Minibinder design against Salmonella dublin acyl carrier protein phosphodiesterase

The target is acyl carrier protein phosphodiesterase from Salmonella dublin.

Target sequence: MNFLAHLHLAHLADSSLSGNLLADFVRGNPATHYPPDVVEGIYMHRRIDVMTDNLPEVREAREWFRHETRRVAPITLDVMWDHFLSRHWTQISPDFPLQAFVAYAHAQVATILPDSPPRFVNLNDYLWSEKWLERYRDMDFIQNVLNGMANRRPRLDALRDSWYDLDAHYDALEERFWHFYPRMMAQAARKAL

Starting binder: MSLLEQLEKQLDKNPEDIYFAYDYMKEAYKTNLDELKEILEFLYEFVKKHNFDRAFEYFLDFFDDDDDDDDEDIEEFEEFFISLINQ

Predicted complex (target, then binder):
């Protein structure tokens, strides 16, 4: 899952939005550096990623990727699940409009920025102001996100071409998202994640 | 008990702890460089066995951190691990 899904599931579980967004930027044991609620949010994010990587729907989707892009498919699919979440937000969360949810999440996350790693502070310089989570609904923006990742990390150059795997399997990927994501929402709401 | 054995025991209990392997890599780098190579080989096999391919980017991020920049040993381990992933 990527940024929007981690924030959404954290909200449903009444978990730390800050911890769930921060997790990919924290190395080693977080308990020595952050408050207990933020630490729990970091652990929740990591559990969600491991669970998602092992879902039958996600494992099947990885097999649709060409050989040349398959190693990066987990990263590419995470962005794609956020595309579907953003695109279908009104159906998924009818009582909390996306723009209002993003503003709420931004306010929560801003409270931990003084104590955050430089890479996380850098993300926050543009994630909110450039409306990334709302723009995830647009496949052209998804391409820009993947190209940006590939430009920053030479080992991730395959992300650039992986966009065409998403495009080629768009309807099948959407079907898989609708098959697994409502179950994850229910588990989050029961605090079972 | 070696660092590798401790890591294996932790992951036997909970494979989802794979992302905490960073602490074991860091400690091995500081105390037993031969064991760091063994840990990297184990992590490669563990990720393939459990379909945790995302964890490779987490392990590679260990080497890209500038905490230990300009260290020739860290670069050797990065090249070794990349060669495992790309075989």
């Amino acid at each position: 899952m990527n940024f929007l899904a981690h924030l959404h599931l954290a909200h449903l579980a009444d978990s730390s939005l800050s911890g769930n967004l921060l997790a990919d930027f924290v190395r080693g044991n977080p308990a020595t550096h952050y408050p207990p609620d933020v630490v729990e949010g970091i652990y929740m994010h990591r559990r969600i990623d491991v669970m998602t990587d092992n879902l039958p729907e996600v494992r099947e989707a990885r097999e649709w990727f060409r050989h040349e892009t398959r190693r990066v498919a987990p990263i590419t699919l995470d962005v794609m699940w956020d595309h579907f979440l953003s695109r279908h937000w009104t159906q998924i969360s009818p009582d909390f409009p996306l723009q209002a949810f993003v503003a709420y999440a931004h306010a929560q996350v801003a409270t931990i920025l003084p104590d955050s790693p430089p890479r996380f502070v850098n993300l926050n310089d543009y994630l909110w102001s450039e409306k990334w989570l709302e723009r995830y609904r647009d496949m052209d923006f998804i391409q820009n996100v993947l190209n940006g990742m590939a430009n920053r990390r030479p080992r991730l150059d395959a992300l650039r071409d992986s966009w065409y795997d998403l495009d080629a399997h768009y309807d099948a990927l959407e079907e898989r998202f609708w098959h697994f994501y409502p179950r994850m929402m229910a588990q989050a709401a029961r605090k079972a994640l | 008990m070696s660092l590798l054995e401790q890591l294996e025991k932790q992951l036997d209990k909970n494979p989802e702890d794979i992302y905490f392997a960073y602490d074991y890599m860091k400690e091995a780098y500081k105390t037993n460089l031969d064991e760091l190579k063994e840990i990297l080989e184990f992590l490669y096999e563990f990720v393939k066995k459990h379909n945790f391919d995302r964890a490779f980017e987490y392990f590679l991020d260990f080497f890209d951190d500038d905490d230990d920049d300009d260290d020739e040993d860290i670069e050797e381990f990065e090249e070794f691990f990349i060669s495992l992933i790309n075989q």

All structures and binding outcomes here are computed predictions, untested by experiment.

The first trial introduces Glu78Tyr and Ile82Met, and the binder is predicted to become tighter. In its helix 5, Glu78 gives up a salt bridge to target Arg155, which Tyr78 only grazes, and Met82 loses isoleucine's packing against that arginine. The gain may be indirect: binder Glu57 now pairs with Arg155, while binder His50 and Asn51 gain hydrogen bonds to target Asn54 and Asp53. Both swaps enter the current lead.

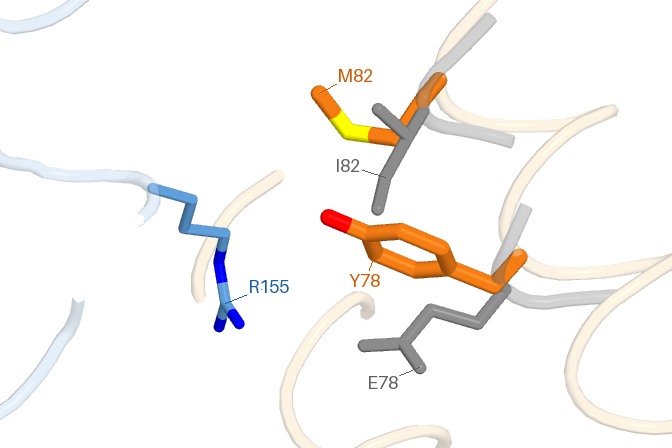
Glu78Tyr and Ile82Met beside target Arg155, with old side chains gray, new ones orange and target residues blue. Each close-up shows one of several predicted models, with close polar atoms joined by dashes; only those that persist from model to model count as bonds in the text.

In the next trial, Phe20Glu with Ile85Val is predicted to reduce affinity. Binder Phe20, in helix 2, rests against target Gly28, Asn29 and Tyr43, and glutamate loses the Tyr43 contact. Val85 settles against target Arg71, while binder Glu57 loses its bridge to target Arg155. Neither swap can be blamed alone, and the pair is dropped.

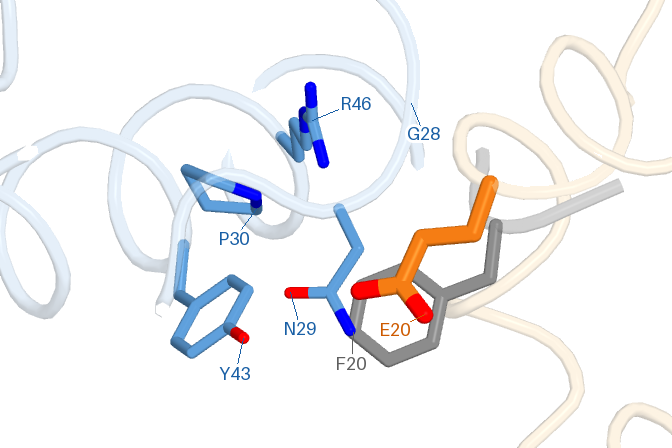
Phe20Glu with target Gly28, Asn29 and Tyr43.

What Phe20Asn and Arg54Ser do is leave predicted binding about as it was. Asn20 retains only target Asn29. In binder helix 4, Ser54 trades arginine's salt bridges to target Asp49, Asp53 and Asp78 for hydrogen bonding to Asp53. New contacts from binder Tyr19 and Tyr22 may compensate. The current lead stays.

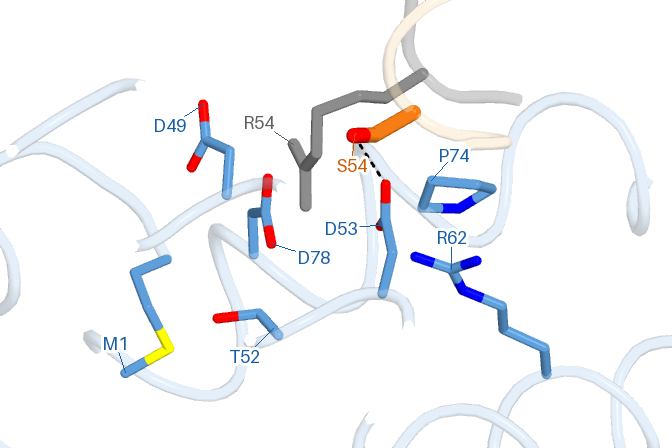
Arg54Ser among target Asp49, Asp53 and Asp78.

Once Glu16Asn and Asn86Tyr are introduced, the modelled binder becomes tighter. Its loop residue 16 lies against target Arg47 before and after. In helix 5, Tyr86 packs against and hydrogen-bonds to target Arg71, which asparagine hardly reached. That is the more visible change, but this trial cannot divide the credit. Both swaps are kept.

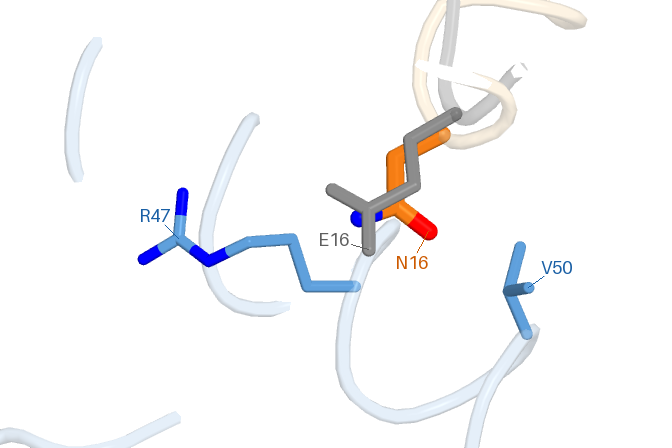
Glu16Asn near target Arg47 and Val50.

The reversal Tyr86Asn, on its own, is roughly affinity-neutral in the prediction. The tyrosine's hold on target Arg71 goes, but binder Glu57 regains a salt bridge there. This suggests that Asn16 contributed to the previous gain, although its contacts do not show how. The current lead retains Tyr86.

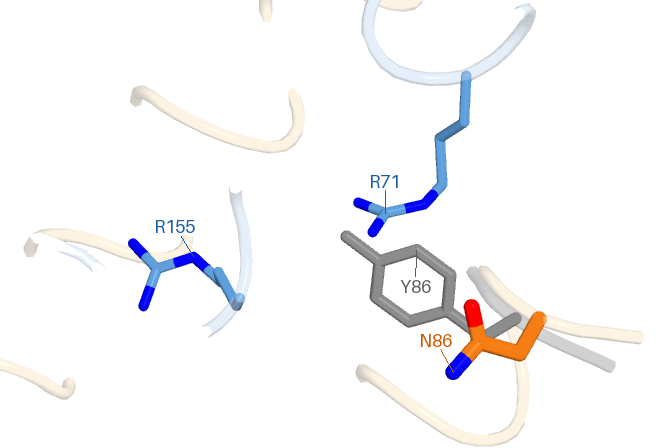
Tyr86Asn near target Arg71 and Arg155.

Combining Phe20Glu with Tyr86Asn leaves predicted binding essentially unchanged. Glu20 keeps target Asn29 but loses Gly28 and Tyr43, and Asn86 largely lets go of target Arg71. Neither aromatic ring seems essential in this setting, but the pair is not adopted.

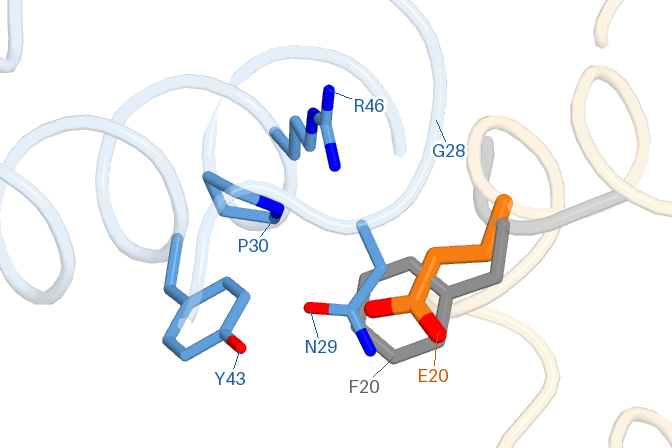
Phe20Glu beside target Gly28, Asn29, Pro30 and Tyr43.

With Leu60Asp and Tyr78Gln, the binder is predicted to become far weaker. Leu60, in helix 4, lies against target Arg155, and aspartate replaces that packing with salt bridges to target Arg153 and Arg155. Binder Glu57 loses its own Arg155 bridge, while position 78 remains marginal. Nonpolar cover for the arginine may be worth more than another charge on an already acidic helix. Both swaps are dropped.

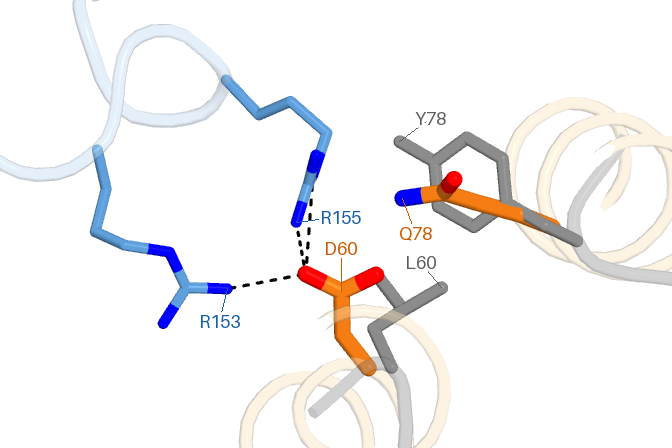
Leu60Asp and Tyr78Gln with target Arg153 and Arg155.

The Tyr19Trp and Tyr58Met variant sharply reduces computed affinity. Trp19, in binder helix 2, keeps target Arg46 and adds Val50. In helix 4, however, Tyr58 had hydrogen-bonded to the backbone of target Val26 and Gly28 and leaned on Arg27. Methionine has no hydroxyl and makes no lasting contact, a plausible cause of the drop, though the tryptophan may share in it. Neither is kept.

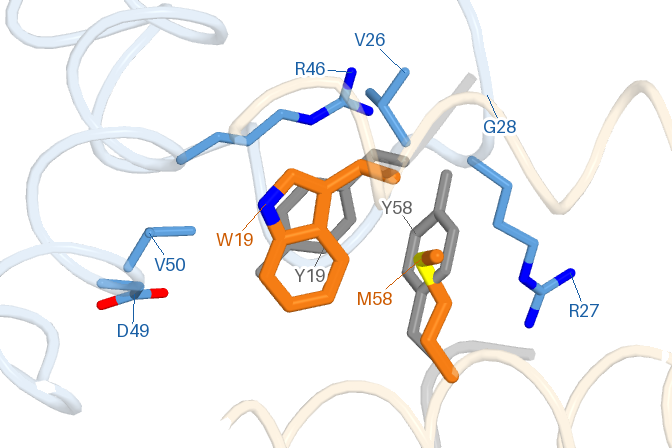
Tyr19Trp and Tyr58Met with target Val26, Arg27, Gly28, Arg46 and Val50.

Glu75Asp basically leaves predicted binding where it was. Neither side chain at this helix 5 position engages the target steadily, and the charge is conserved, so little effect is unsurprising. The current lead is unchanged.

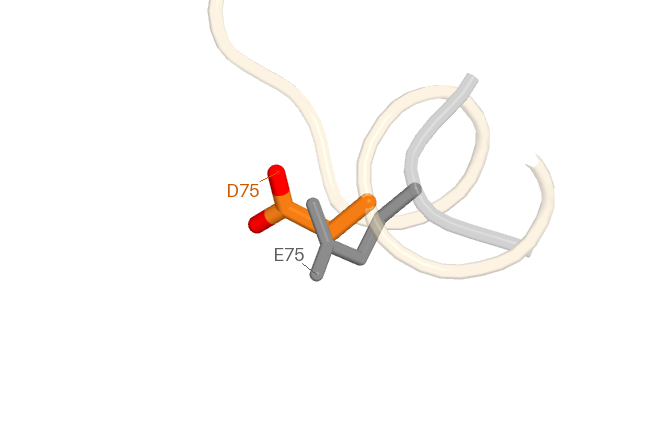
Glu75Asp, with no target residue near enough to draw.

Once Arg54Tyr and Asp65Trp are in place, the modelled binder becomes much weaker. Tyr54 packs among target Asp49, Asp53, Pro74 and Asp78 and forms hydrogen bonds, but the salt bridges are gone. Further along helix 4, Trp65 loses aspartate's faint contact with target Arg27. Since serine was tolerated at 54, lost charge alone is an incomplete explanation, and bulk at either site may matter. The pair is discarded.

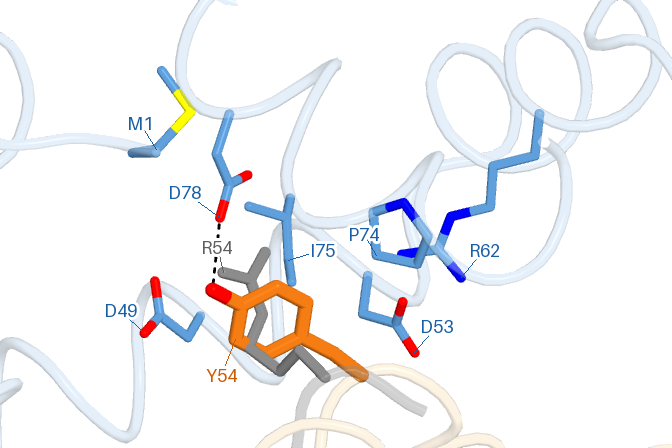
Arg54Tyr among target Asp49, Asp53, Pro74 and Asp78.

Tried alone, Phe20Glu is predicted to enhance affinity, and it joins the current lead. Glu20 again keeps target Asn29 while losing Gly28 and Tyr43, and neighbouring binder Tyr19 gains a hydrogen bond to target Asp49. An acid may suit this arginine-rich surface. The same swap brought no gain in its earlier pairings, so its value appears to depend on the surrounding sequence.

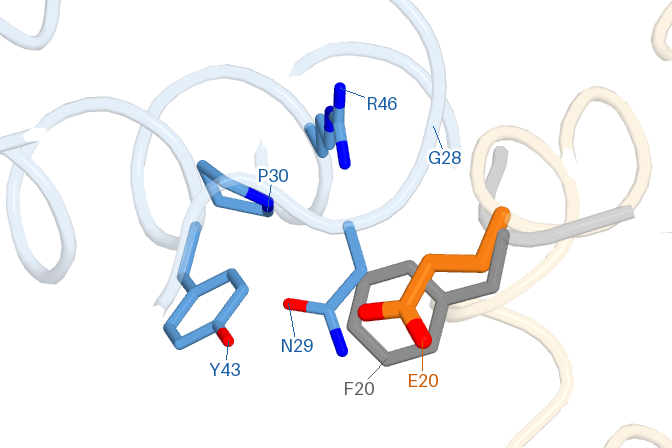
Phe20Glu near target Gly28, Asn29, Tyr43 and Arg46.

What Asn51Gly and Arg54Gln do is greatly reduce predicted binding. Binder loop residue Asn51 hydrogen-bonds to target Arg62 and the backbone of target Asp53, whereas glycine merely brushes them and may loosen the loop. Gln54 replaces the salt bridges to target Asp53 and Asp78 with hydrogen bonds. Weakening neighbouring anchors together probably explains the loss, and neither swap is kept.

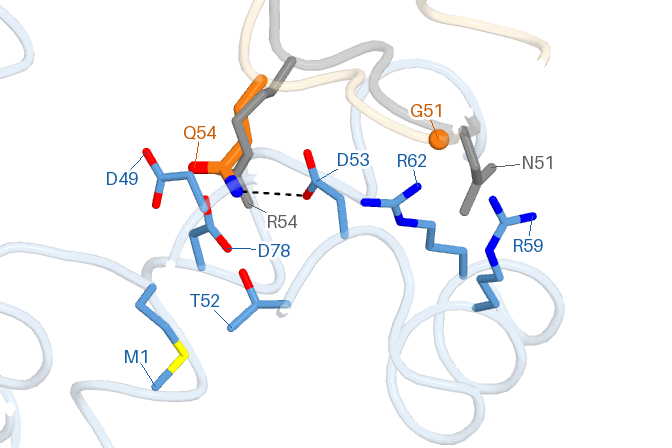
Arg54Gln and Asn51Gly with target Asp49, Asp53, Arg62 and Asp78.

With Asn32Asp and Tyr86Asn, the binder becomes slightly weaker in the prediction. Its loop position 32 has no stable target contact either way, and Asn86 gives up the packing on target Arg71. That reversal was neutral alone earlier, so the small loss has no clear owner. The current lead stands.

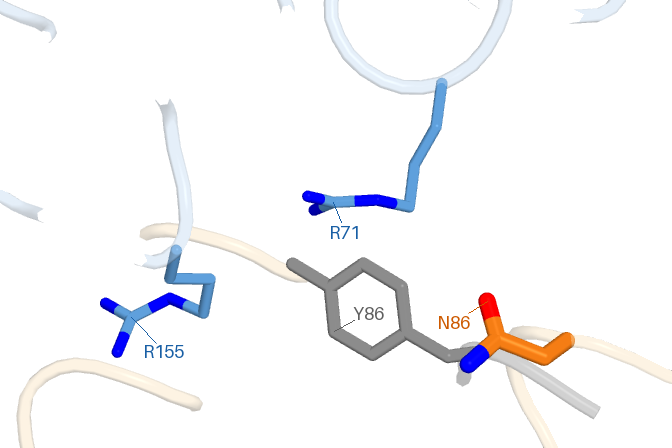
Tyr86Asn beside target Arg71 and Arg155.

The Asp66Val and Tyr78Gly variant slightly enhances computed affinity. Position 66, in helix 4, makes no steady contact before or after, and Gly78 removes a glancing one with target Arg155. Binder Asp65 gains a salt bridge to target Arg27 as binder Tyr22 loses its hydrogen bond there, so any benefit looks indirect. Both swaps carry forward.

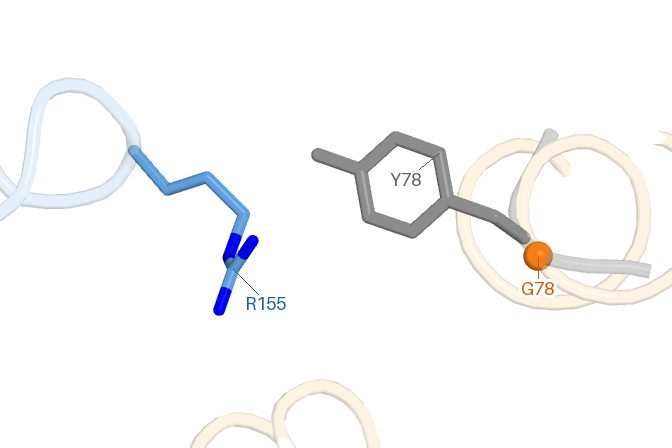
Tyr78Gly near target Arg155.

Together, Asn16Ile and Phe52Ile cut predicted binding severely. In the binder's loops, Ile16 keeps target Arg47 and adds Val50, while Ile52 keeps target Val50 and Asp53 but loses Asp49. Further away, binder Glu57 loses its bridges to target Arg153 and Arg155, and binder Leu60 comes off Arg155. These distant losses may matter more than the modest local changes. The pair is dropped.

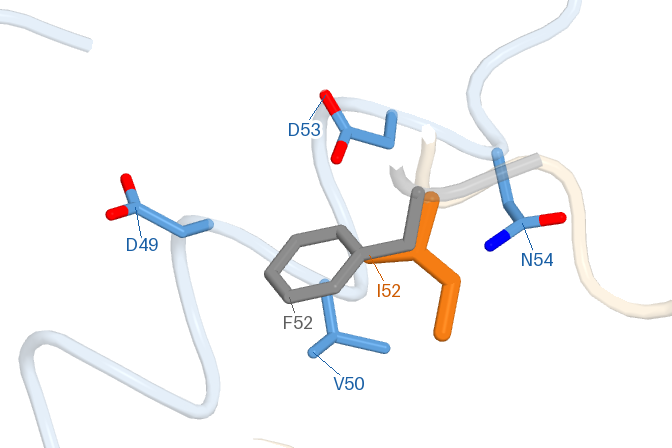
Phe52Ile with target Asp49, Val50 and Asp53.

Once Phe52Ile is introduced by itself, the modelled binder is neither clearly tighter nor weaker. Isoleucine holds on to target Val50 while losing Asp49 and Asp53, so a smaller hydrophobic group seems sufficient. This points to Asn16Ile, or the combination, as the source of the previous loss. Phe52 stays in the current lead.

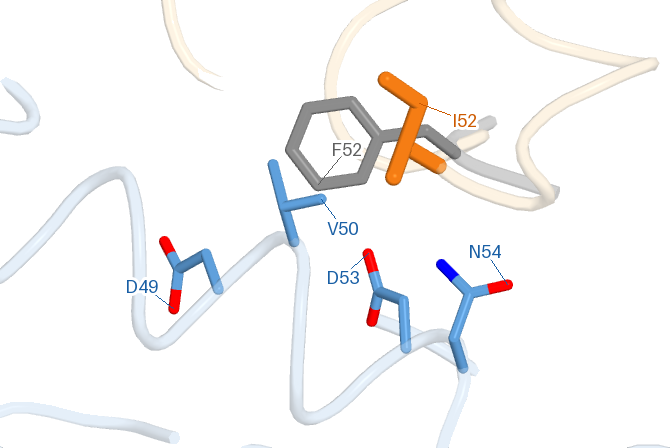
Phe52Ile beside target Asp49, Val50, Asp53 and Asn54.

Tyr22Glu with Asp23Gln, both in helix 2, is predicted to be strongly affinity-reducing. Glu22 stays against target Arg27 and adds a salt bridge. Asp23 had rested on target Gly28 and hydrogen-bonded to the Asn29 backbone, and the longer glutamine does neither. The new charge pair apparently cannot offset losing that close fit, the tyrosine ring, or both. Neither swap is kept.

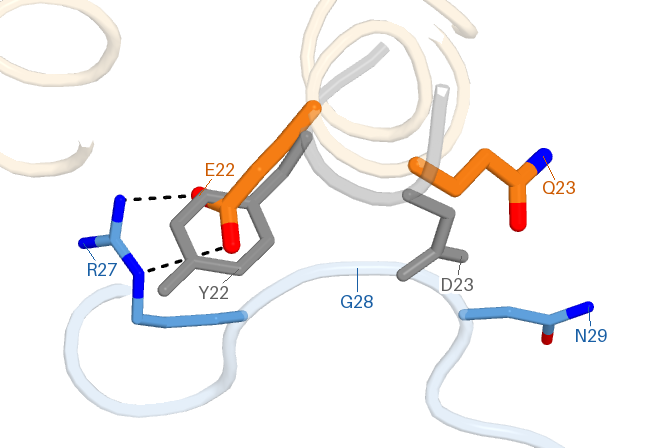
Tyr22Glu and Asp23Gln along target Arg27, Gly28 and Asn29.

What Tyr58Gln and Asp65Lys do is markedly reduce predicted binding. Gln58 still touches target Arg27 but loses the backbone hydrogen bonds to Val26 and Gly28. Lys65 replaces a salt bridge with a positive charge close to target Arg27 and Arg119. Lost bonding and repulsion could each contribute, and both swaps are discarded.

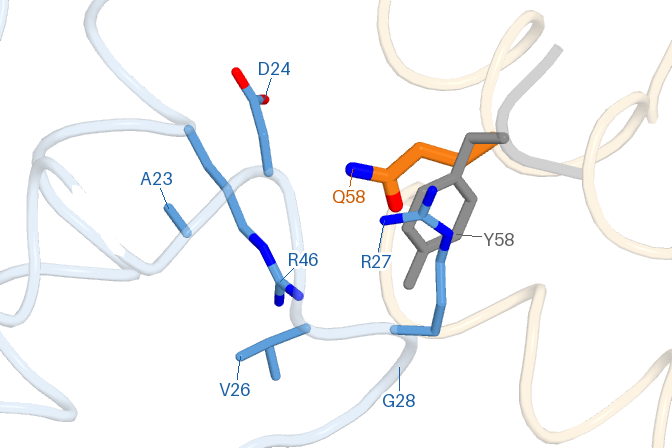
Tyr58Gln near target Val26, Arg27 and Gly28.

With Asp23Ser and Asp64Tyr, the binder is predicted to become far weaker. Ser23 preserves the hydrogen bond to the target Asn29 backbone but loses the Gly28 packing. In helix 4, Tyr64 only skims target Arg155, where aspartate formed a salt bridge. Removing acids that face a basic surface is a likely cause, though their shares are unknown. The current lead stays.

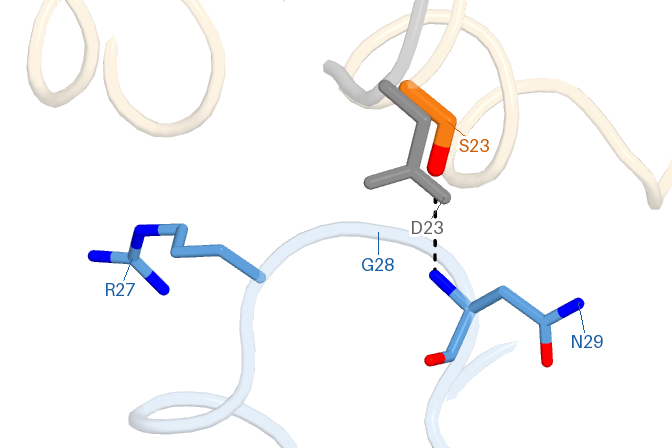
Asp23Ser beside target Arg27, Gly28 and Asn29.

The best design overall carries Glu16Asn, Phe20Glu, Asp66Val, Glu78Gly, Ile82Met and Asn86Tyr. It is predicted to bind far better than the start, with a confidently modelled interface.

Final binder: MSLLEQLEKQLDKNPNDIYEAYDYMKEAYKTNLDELKEILEFLYEFVKKHNFDRAFEYFLDFFDDVDDDDDEDIEEFGEFFMSLIYQ

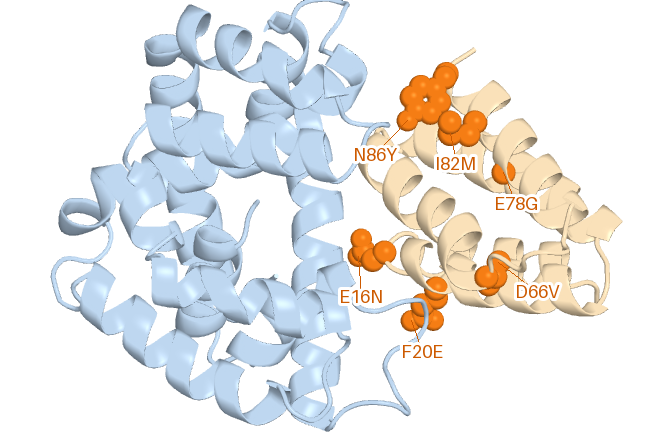
The final complex, with the target pale blue, the binder pale orange and side chains that differ from the start as orange spheres.

The predictions favor an acidic face on binder helix 4, where Glu57, Asp61, Asp64 and Asp65 meet target Arg27, Arg119, Arg153 and Arg155, with nonpolar Leu60 against Arg155. Along the target loop from Val26 to Asn29, they favor binder Tyr58 and Asp23 for hydrogen bonds to the backbone, and Tyr22 for packing. Around target Asp49, Val50 and Asp53, they favor hydrogen-bonding Asn51, a hydrophobic residue at 52 and Arg54 on the binder, although serine at 54 is tolerated in one pairing. Most of these preferences are inferred from paired swaps, and those for Glu57 and Asp61 from contacts alone.

The predicted gains come from around this core, with binder Asn16, Glu20 and Tyr86 in the favored combination and only Glu20 shown to help as a single swap. The predictions argue against stripping acids from binder positions 23, 64 and 65, replacing Tyr58, or making the paired changes that put aspartate at 60, glycine at 51, tyrosine or glutamine at 54, or isoleucine at 16. Against this target, they favor preserving close packing and backbone hydrogen bonds over trading them for extra salt bridges.